User: The target is a PPC domain-containing protein from Desulfovibrionaceae, with this sequence: MSKTIMQRLRKGEDLVAELGRVCRENGITRGSIQVIGAMEQARLGYYHQDARKYETHAIDHHVEILAGIGNVSLLDGETFVHLHLTLSDAACQCLGGHAMEGNIIFAAEAIITEIPGEALNRVFDEPTGLKLWG

The starting design is a 66-residue minibinder: DAAPEASLSPKDRFEYRRYKRLAKRYHEEKASPFSDPDEVADLFDRAMEAYKYLKAHGVPFEPFWQ

Computed backbone of the complex, before any changes:
């Protein structure tokens, strides 16, 4: 029977790392993630497909998390959180991207649903340059 | 100096940034008359976790509790 965790995340922690902590503490290595809330600052990534590189966009002001959608799986045997964000500023203008390191929680509430099955291991995928489920 | 942080491994740099952020927040909340004592204690514990990591890995820093 799969489990669903509903948990408030800790103010001042990195969003992706904090989600990873919750997954590890609950033994969830395969699942879906939803998160909403607000952050003190954000770091959004865009993958340049031809260059095979992430560009990080720094947002050094407060934002709402309108949608945080992602999954948890394994990378090199360790819990790995892959998260994308849709955010808004004080004018309710939206922007989004891949959640990089540097998204600092003001207040966030997460729902993490375990999805039973064979381990999903991320491995280097030559056609994309990304680490994807093998 | 900016060079010491930039020269850290990704994991060491993450914990260094986490340490600085949590230590600053701990001092701000400790000084506030409106703070929740349980939140202040949680901040101390989390900052101490980062401190112990950095000490074990030889990363230069100042103790946050002084």
């Amino acid at each position: 029977m799969s489990k669903t965790i509903m948990q408030r995340l800790r103010k001042g922690e990195d969003l992706v790392a904090e989600l990873g902590r919750v997954c590890r503490e609950n033994g969830i290595t395969r699942g879906s993630i939803q998160v909403i809330g607000a952050m003190e600052q954000a770091r959004l990534g865009y993958y340049h497909q031809d260059a095979r590189k992430y560009e990080t966009h720094a947002i050094d002001h407060h934002v709402e998390i309108l949608a945080g959608i992602g999954n948890v799986s394994l990378l090199d045997g360790e819990t790995f959180v892959h998260l994308h964000l849709t955010l808004s500023d004080a004018a309710c203008q939206c922007l989004g991207g891949h959640a990089m390191e540097g998204n600092i929680i003001f207040a966030a509430e997460a729902i993490i649903t375990e999805i039973p099955g064979e381990a999903l291991n991320r491995v280097f995928d030559e056609p994309t340059g990304l680490k994807l489920w093998g | 100096d900016a060079a010491p942080e930039a020269s850290l491994s990704p994991k060491d740099r993450f914990e260094y940034r986490r340490y600085k952020r949590l230590a600053k927040r701990y001092h701000e909340e400790k000084a506030s008359p409106f703070s929740d004592p349980d939140e202040v204690a949680d901040l101390f514990d989390r900052a101490m976790e980062a401190y112990k990591y950095l000490k074990a890995h030889g990363v230069p820093f100042e103790p946050f509790w002084q």

Where does it sit on the target?

Advisor: The site consists mostly of target loop residues: Arg10, Lys11, Gly12, Glu13, Asp14 and Glu101. Ala17 lies in a helix, and Arg8, Glu40 and Ile104 lie in strands. The binder faces this highly charged surface with its second and third helices. Every structure here is modelled, and every effect on binding comes from a computed interface score rather than a measurement.

User: What happens with R21F?

Advisor: Predicted binding is far weaker, so the starting design remains the incumbent, the best so far. Binder Arg21, in the second helix, hydrogen-bonds to the backbone of target Gly12 and rests against Ile104. Phenylalanine's side chain cannot donate that bond, which may explain why the variant has no reliable placement on the target.

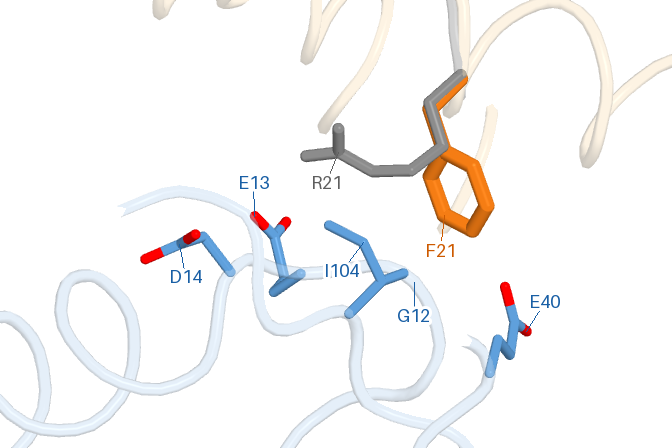
R21F is laid onto the incumbent's pose near target Gly12 and Ile104, with the old side chain gray, the new one orange and target residues blue. Here and below, any dashes link polar atoms that lie close in one sampled model; the description keeps to bonds found in a majority of the models.

User: How does D38K fare?

Advisor: It comes out ahead in the prediction and becomes the incumbent, so Lys38 is carried forward. Neither aspartate nor lysine at this third-helix position keeps a contact with the target, so contacts do not explain the gain. A longer-range effect of reversing the charge is one possibility.

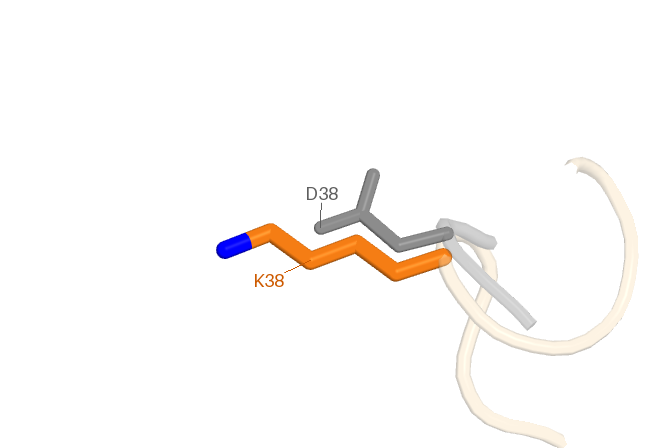
D38K is shown with no target residue close enough to draw.

User: What about F14Y?

Advisor: Predicted affinity is lower, and Phe14 stays. In the binder's second helix, either ring lies against target Asp14, Ala17 and Glu101. The unchanged contacts leave the loss unexplained, though tyrosine's added hydroxyl may be awkward to accommodate there.

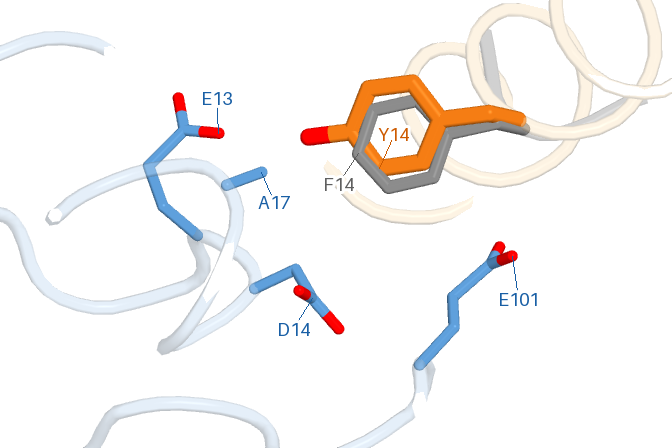
F14Y appears beside target Asp14, Ala17 and Glu101.

User: And R46K?

Advisor: It is far inferior by the score. From the third helix, binder Arg46 forms a salt bridge with target Glu13, hydrogen-bonds to the Lys11 backbone, and packs against Glu13 and Arg10, despite sharing the latter's charge. With lysine, no convincing bound arrangement emerges. Positive charge alone seems insufficient, perhaps because arginine's flat guanidinium group can engage several partners at once.

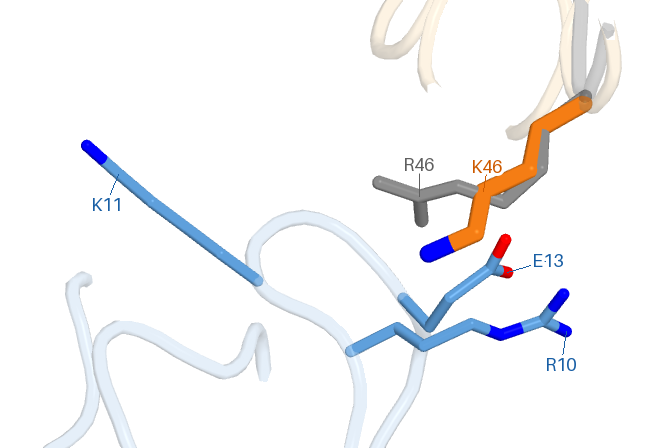
R46K is overlaid on the incumbent's pose beside target Arg10, Lys11 and Glu13.

User: What does S32N do?

Advisor: It comes out behind in the prediction, so Ser32 is retained. This binder loop position has no lasting target contact with either side chain, and the interface offers no explanation for the drop.

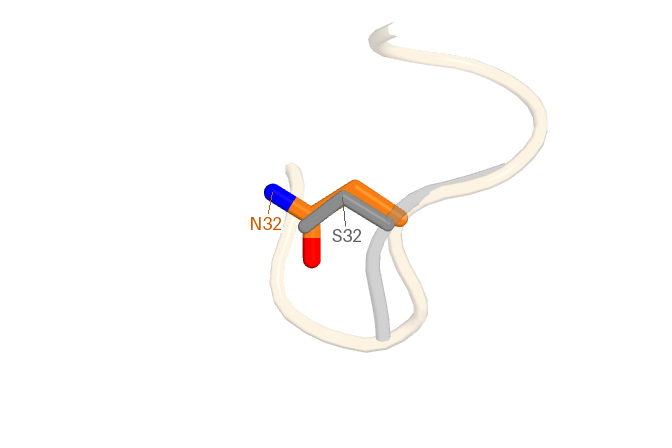
S32N is shown without any target residue in drawing range.

User: How does L22F compare?

Advisor: Predicted affinity is about the same, and the incumbent stands. Binder Leu22, in the second helix, only grazes target Gly12 and Glu13, whereas the larger phenylalanine settles against both. Fuller contact does not necessarily bring a better prediction.

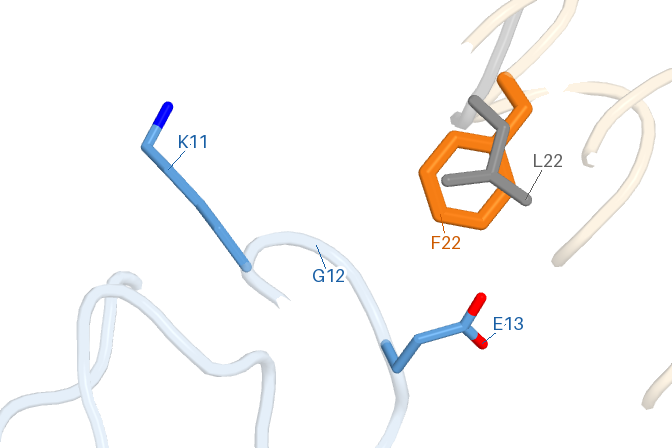
L22F appears with target Lys11, Gly12 and Glu13.

User: What is the result for R17K?

Advisor: It is roughly level by the score and is not adopted. Binder Arg17, also in the second helix, makes a salt bridge with target Glu101, which lysine hardly reaches. That suggests this ion pair contributes little.

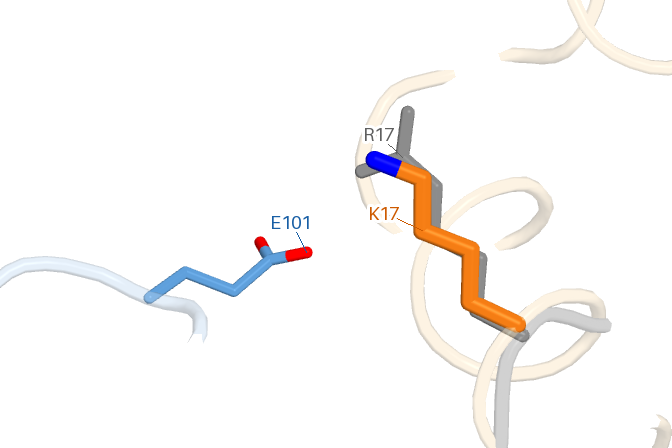
R17K is shown next to target Glu101.

User: How about R21N?

Advisor: Predicted binding is much weaker. Asparagine still meets target Ile104 but loses the hydrogen bond to the Gly12 backbone, probably because it is too short. Contacts appear elsewhere: binder Leu22 lies against target Gly12, binder Arg25 against target Glu40, and binder Glu29 forms a salt bridge with target Lys11. They do not compensate. Together with R21F, this points to a need for both arginine's reach and its hydrogen bonding.

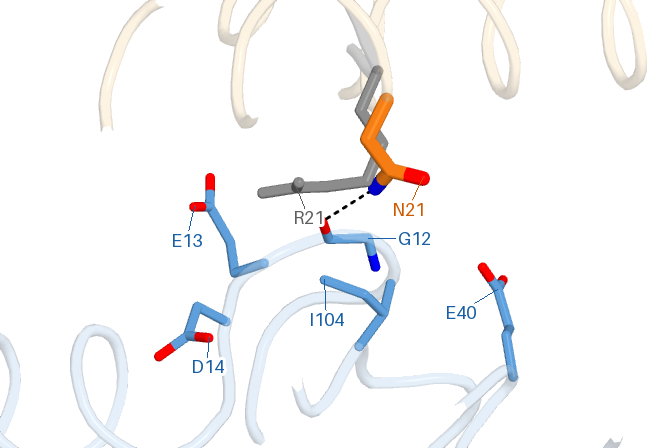
R21N appears among target Gly12, Glu40 and Ile104.

User: What follows from R18N?

Advisor: The variant falls far behind in the prediction. Binder Arg18, in the second helix, forms a salt bridge with target Glu13 while sitting near the positive Arg10. With short, neutral asparagine, the binder's position becomes uncertain. Pairing with Glu13 appears to outweigh any repulsion from Arg10.

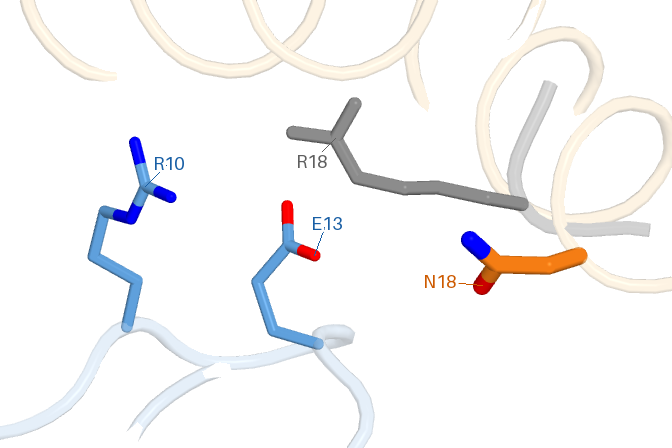
R18N is shown with target Arg10 and Glu13.

User: And R46D?

Advisor: Predicted affinity is far lower, and the complex cannot be modelled with confidence. Aspartate lacks the length and hydrogen-bond donors that binder Arg46 uses to engage the target's Lys11 backbone and Glu13. It would also bring a negative charge toward Glu13, though R46K suggests that charge is only part of the problem.

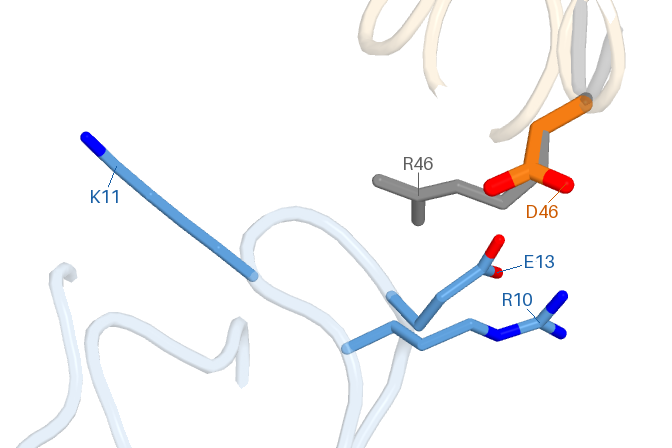
R46D is placed on the incumbent's pose near target Arg10, Lys11 and Glu13.

User: What does M48L change?

Advisor: Predicted binding is essentially unchanged, and Met48 stays. Neither residue at this third-helix position consistently touches the target, and exchanging one hydrophobic side chain for another seems tolerated.

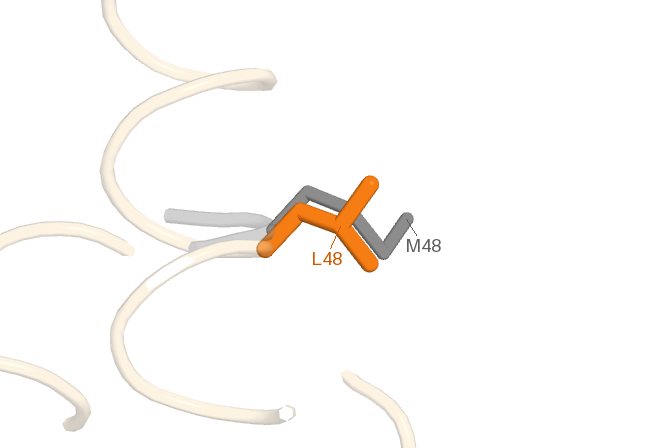
M48L is pictured with no target residue near enough to include.

User: How does R25L fare?

Advisor: It is superior by the score, making D38K+R25L the incumbent. Binder Arg25, in the second helix, forms a salt bridge with target Glu40; leucine gives that up and packs against target Lys11. Binder Leu22 also settles onto target Gly12, and binder Glu29 gains a salt bridge with Lys11. Lysine has a long hydrocarbon stem beneath its charged tip, so a nonpolar neighbour plausibly suits it better than another positive residue.

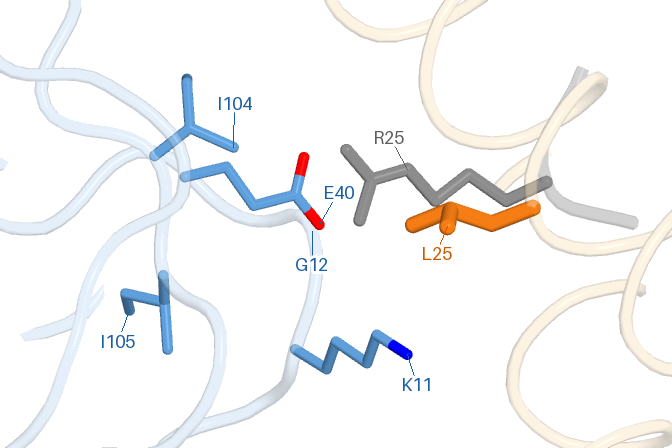
R25L appears among target Lys11, Gly12, Glu40 and Ile104.

User: What happens with L25E?

Advisor: It is inferior by the score, so Leu25 remains. Glutamate replaces leucine's packing with a salt bridge to target Lys11, but it also sits near the negative target Glu40, and binder Glu29 loses its own bridge to Lys11. Lost packing and repulsion from Glu40 probably outweigh the new ion pair.

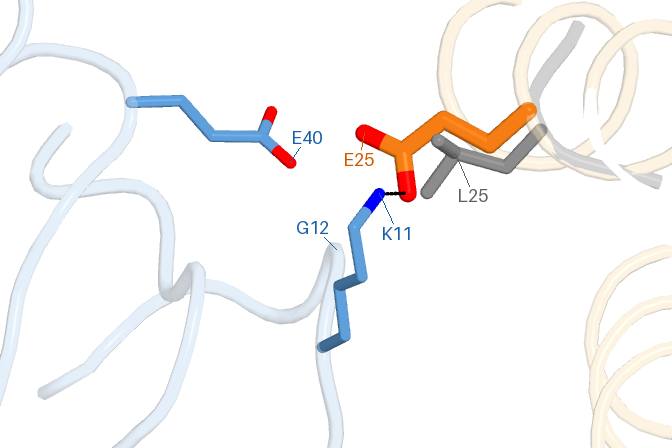
L25E is shown beside target Lys11, Gly12 and Glu40.

User: What about F14R?

Advisor: Predicted binding is far weaker. Arginine keeps the contact with target Glu101 but loses those that binder Phe14 makes with Asp14 and Ala17. Despite the acidic neighbours, no salt bridge forms. Taken with F14Y, this suggests that the patch prefers a plain nonpolar ring.

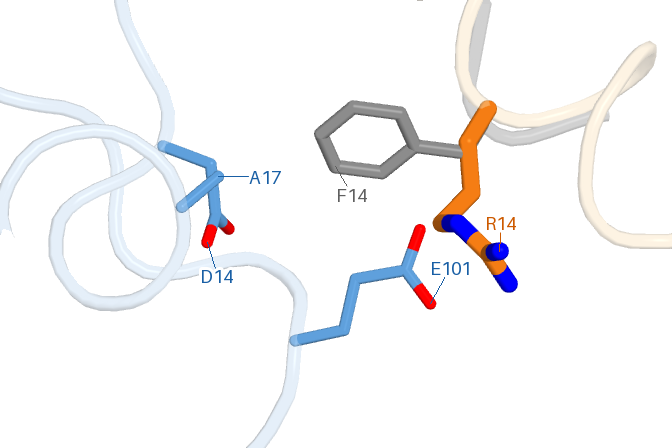
F14R appears with target Asp14, Ala17 and Glu101.

User: How does F34N compare?

Advisor: It comes out about even in the prediction and is not kept. Neither side chain at this binder loop position holds a target contact. The salt bridge between binder Glu29 and target Lys11 disappears without evident cost, suggesting that it adds little.

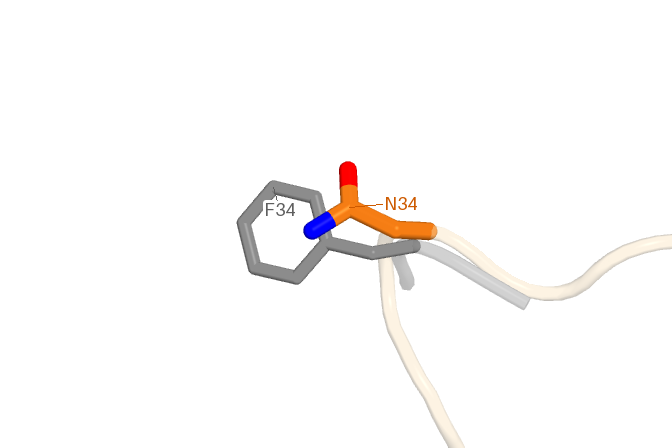
F34N is shown with no target residue within drawing distance.

User: And R17Q?

Advisor: Predicted affinity is much the same, leaving the incumbent in place. In this design, binder Arg17 only brushes target Glu101, as does glutamine. Binder Glu29 again loses its bridge to target Lys11. Position 17 appears not to need a positive charge.

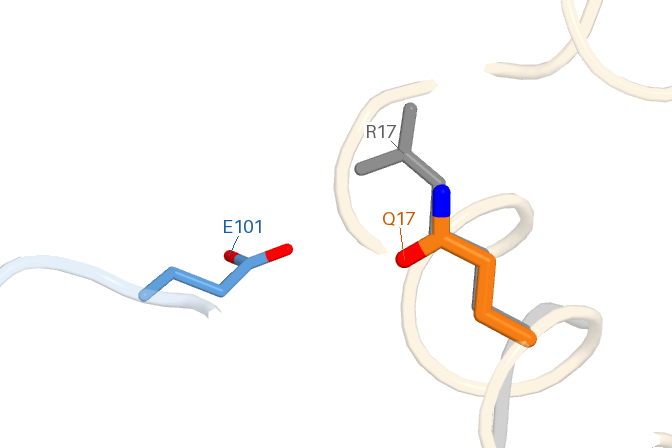
R17Q is pictured beside target Glu101.

User: What does L25G do?

Advisor: It comes out behind in the prediction. Glycine has no side chain to replace leucine's packing against target Lys11, and binder Glu29's salt bridge goes too. Since other variants lose that bridge harmlessly, the missing packing is the likelier cause, perhaps along with glycine's tendency to destabilize helices.

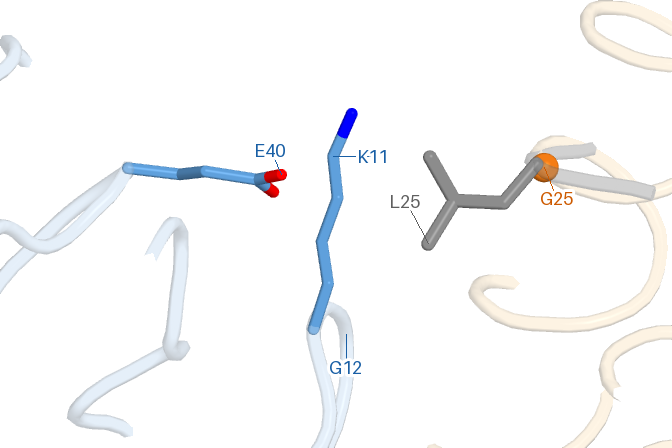
L25G appears near target Lys11, Gly12 and Glu40.

User: What is the result for E39Q?

Advisor: It roughly ties by the score, and Glu39 stays. This third-helix position is peripheral: glutamate skims target Arg8, while glutamine skims target Lys11. Binder Glu29's bridge to Lys11 is lost once more with no apparent penalty.

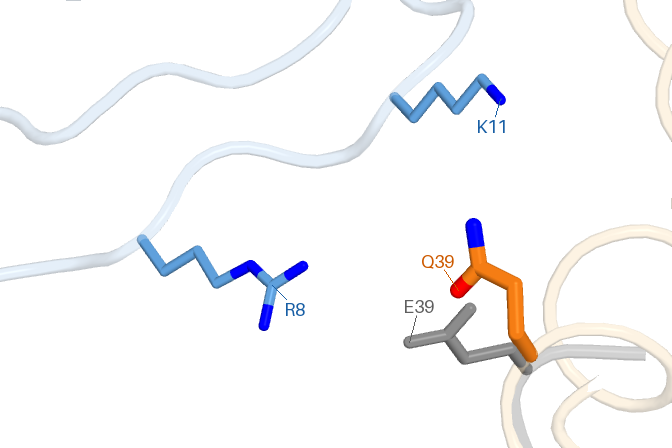
E39Q is shown with target Arg8 and Lys11.

User: How about R46W?

Advisor: Predicted affinity is far lower, with no dependable bound position. Tryptophan offers a broad, flat surface but cannot reproduce binder Arg46's salt bridge to target Glu13, and its bulk may fit poorly by Arg10 and the Lys11 backbone. As with lysine and aspartate, the inference is that arginine's shape and charge are needed together.

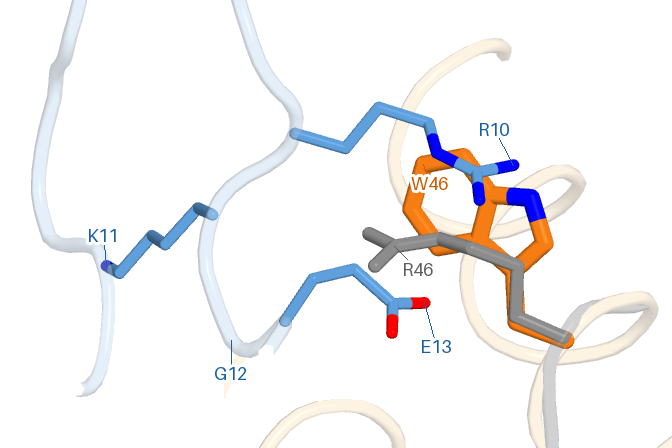
R46W is superimposed on the incumbent's pose near target Arg10, Lys11, Gly12 and Glu13.

User: Which design is best overall?

Advisor: D38K+R25L, whose predicted binding is far stronger than the start's and whose interface is modelled with confidence. Its sequence is: DAAPEASLSPKDRFEYRRYKRLAKLYHEEKASPFSDPKEVADLFDRAMEAYKYLKAHGVPFEPFWQ

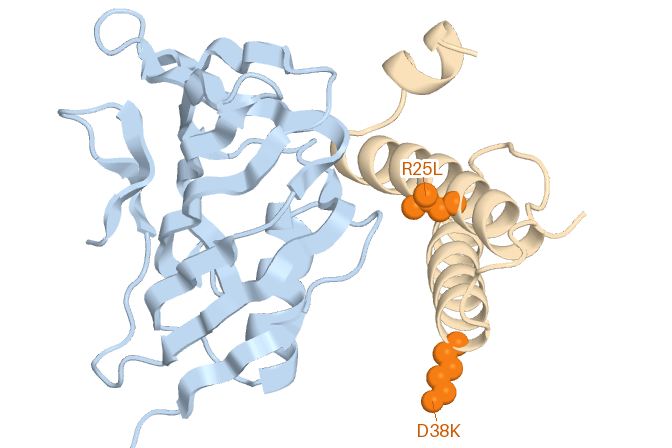
The whole final complex shows the target in pale blue and the binder in pale orange, with the side chains changed by D38K+R25L as orange spheres.

User: What does this target want from a binder?

Advisor: The predictions favor three binder arginines gripping the target loop from Arg10 to Glu13. Arg18 and Arg46 pair with target Glu13, while Arg21 and Arg46 hydrogen-bond to the backbone at target Gly12 and Lys11, respectively. Every replacement tried at these positions sharply lowers predicted affinity, even lysine at 46.

Around them, the predictions favor nonpolar packing: binder Phe14 against target Asp14, Ala17 and Glu101, and binder Leu25 against target Lys11. They argue against tyrosine or arginine at 14, and against either charged residue tried, or glycine, at 25. Away from the interface, they prefer lysine to aspartate at binder position 38 and serine to asparagine at 32, for reasons the contacts do not reveal.

Binder positions 17, 22, 34, 39 and 48 tolerate the mutations tried, and the salt bridges from binder Arg17 and Glu29 appear dispensable. The favored design keeps the three arginines and the two nonpolar contacts, and avoids trading that packing for extra charge pairs.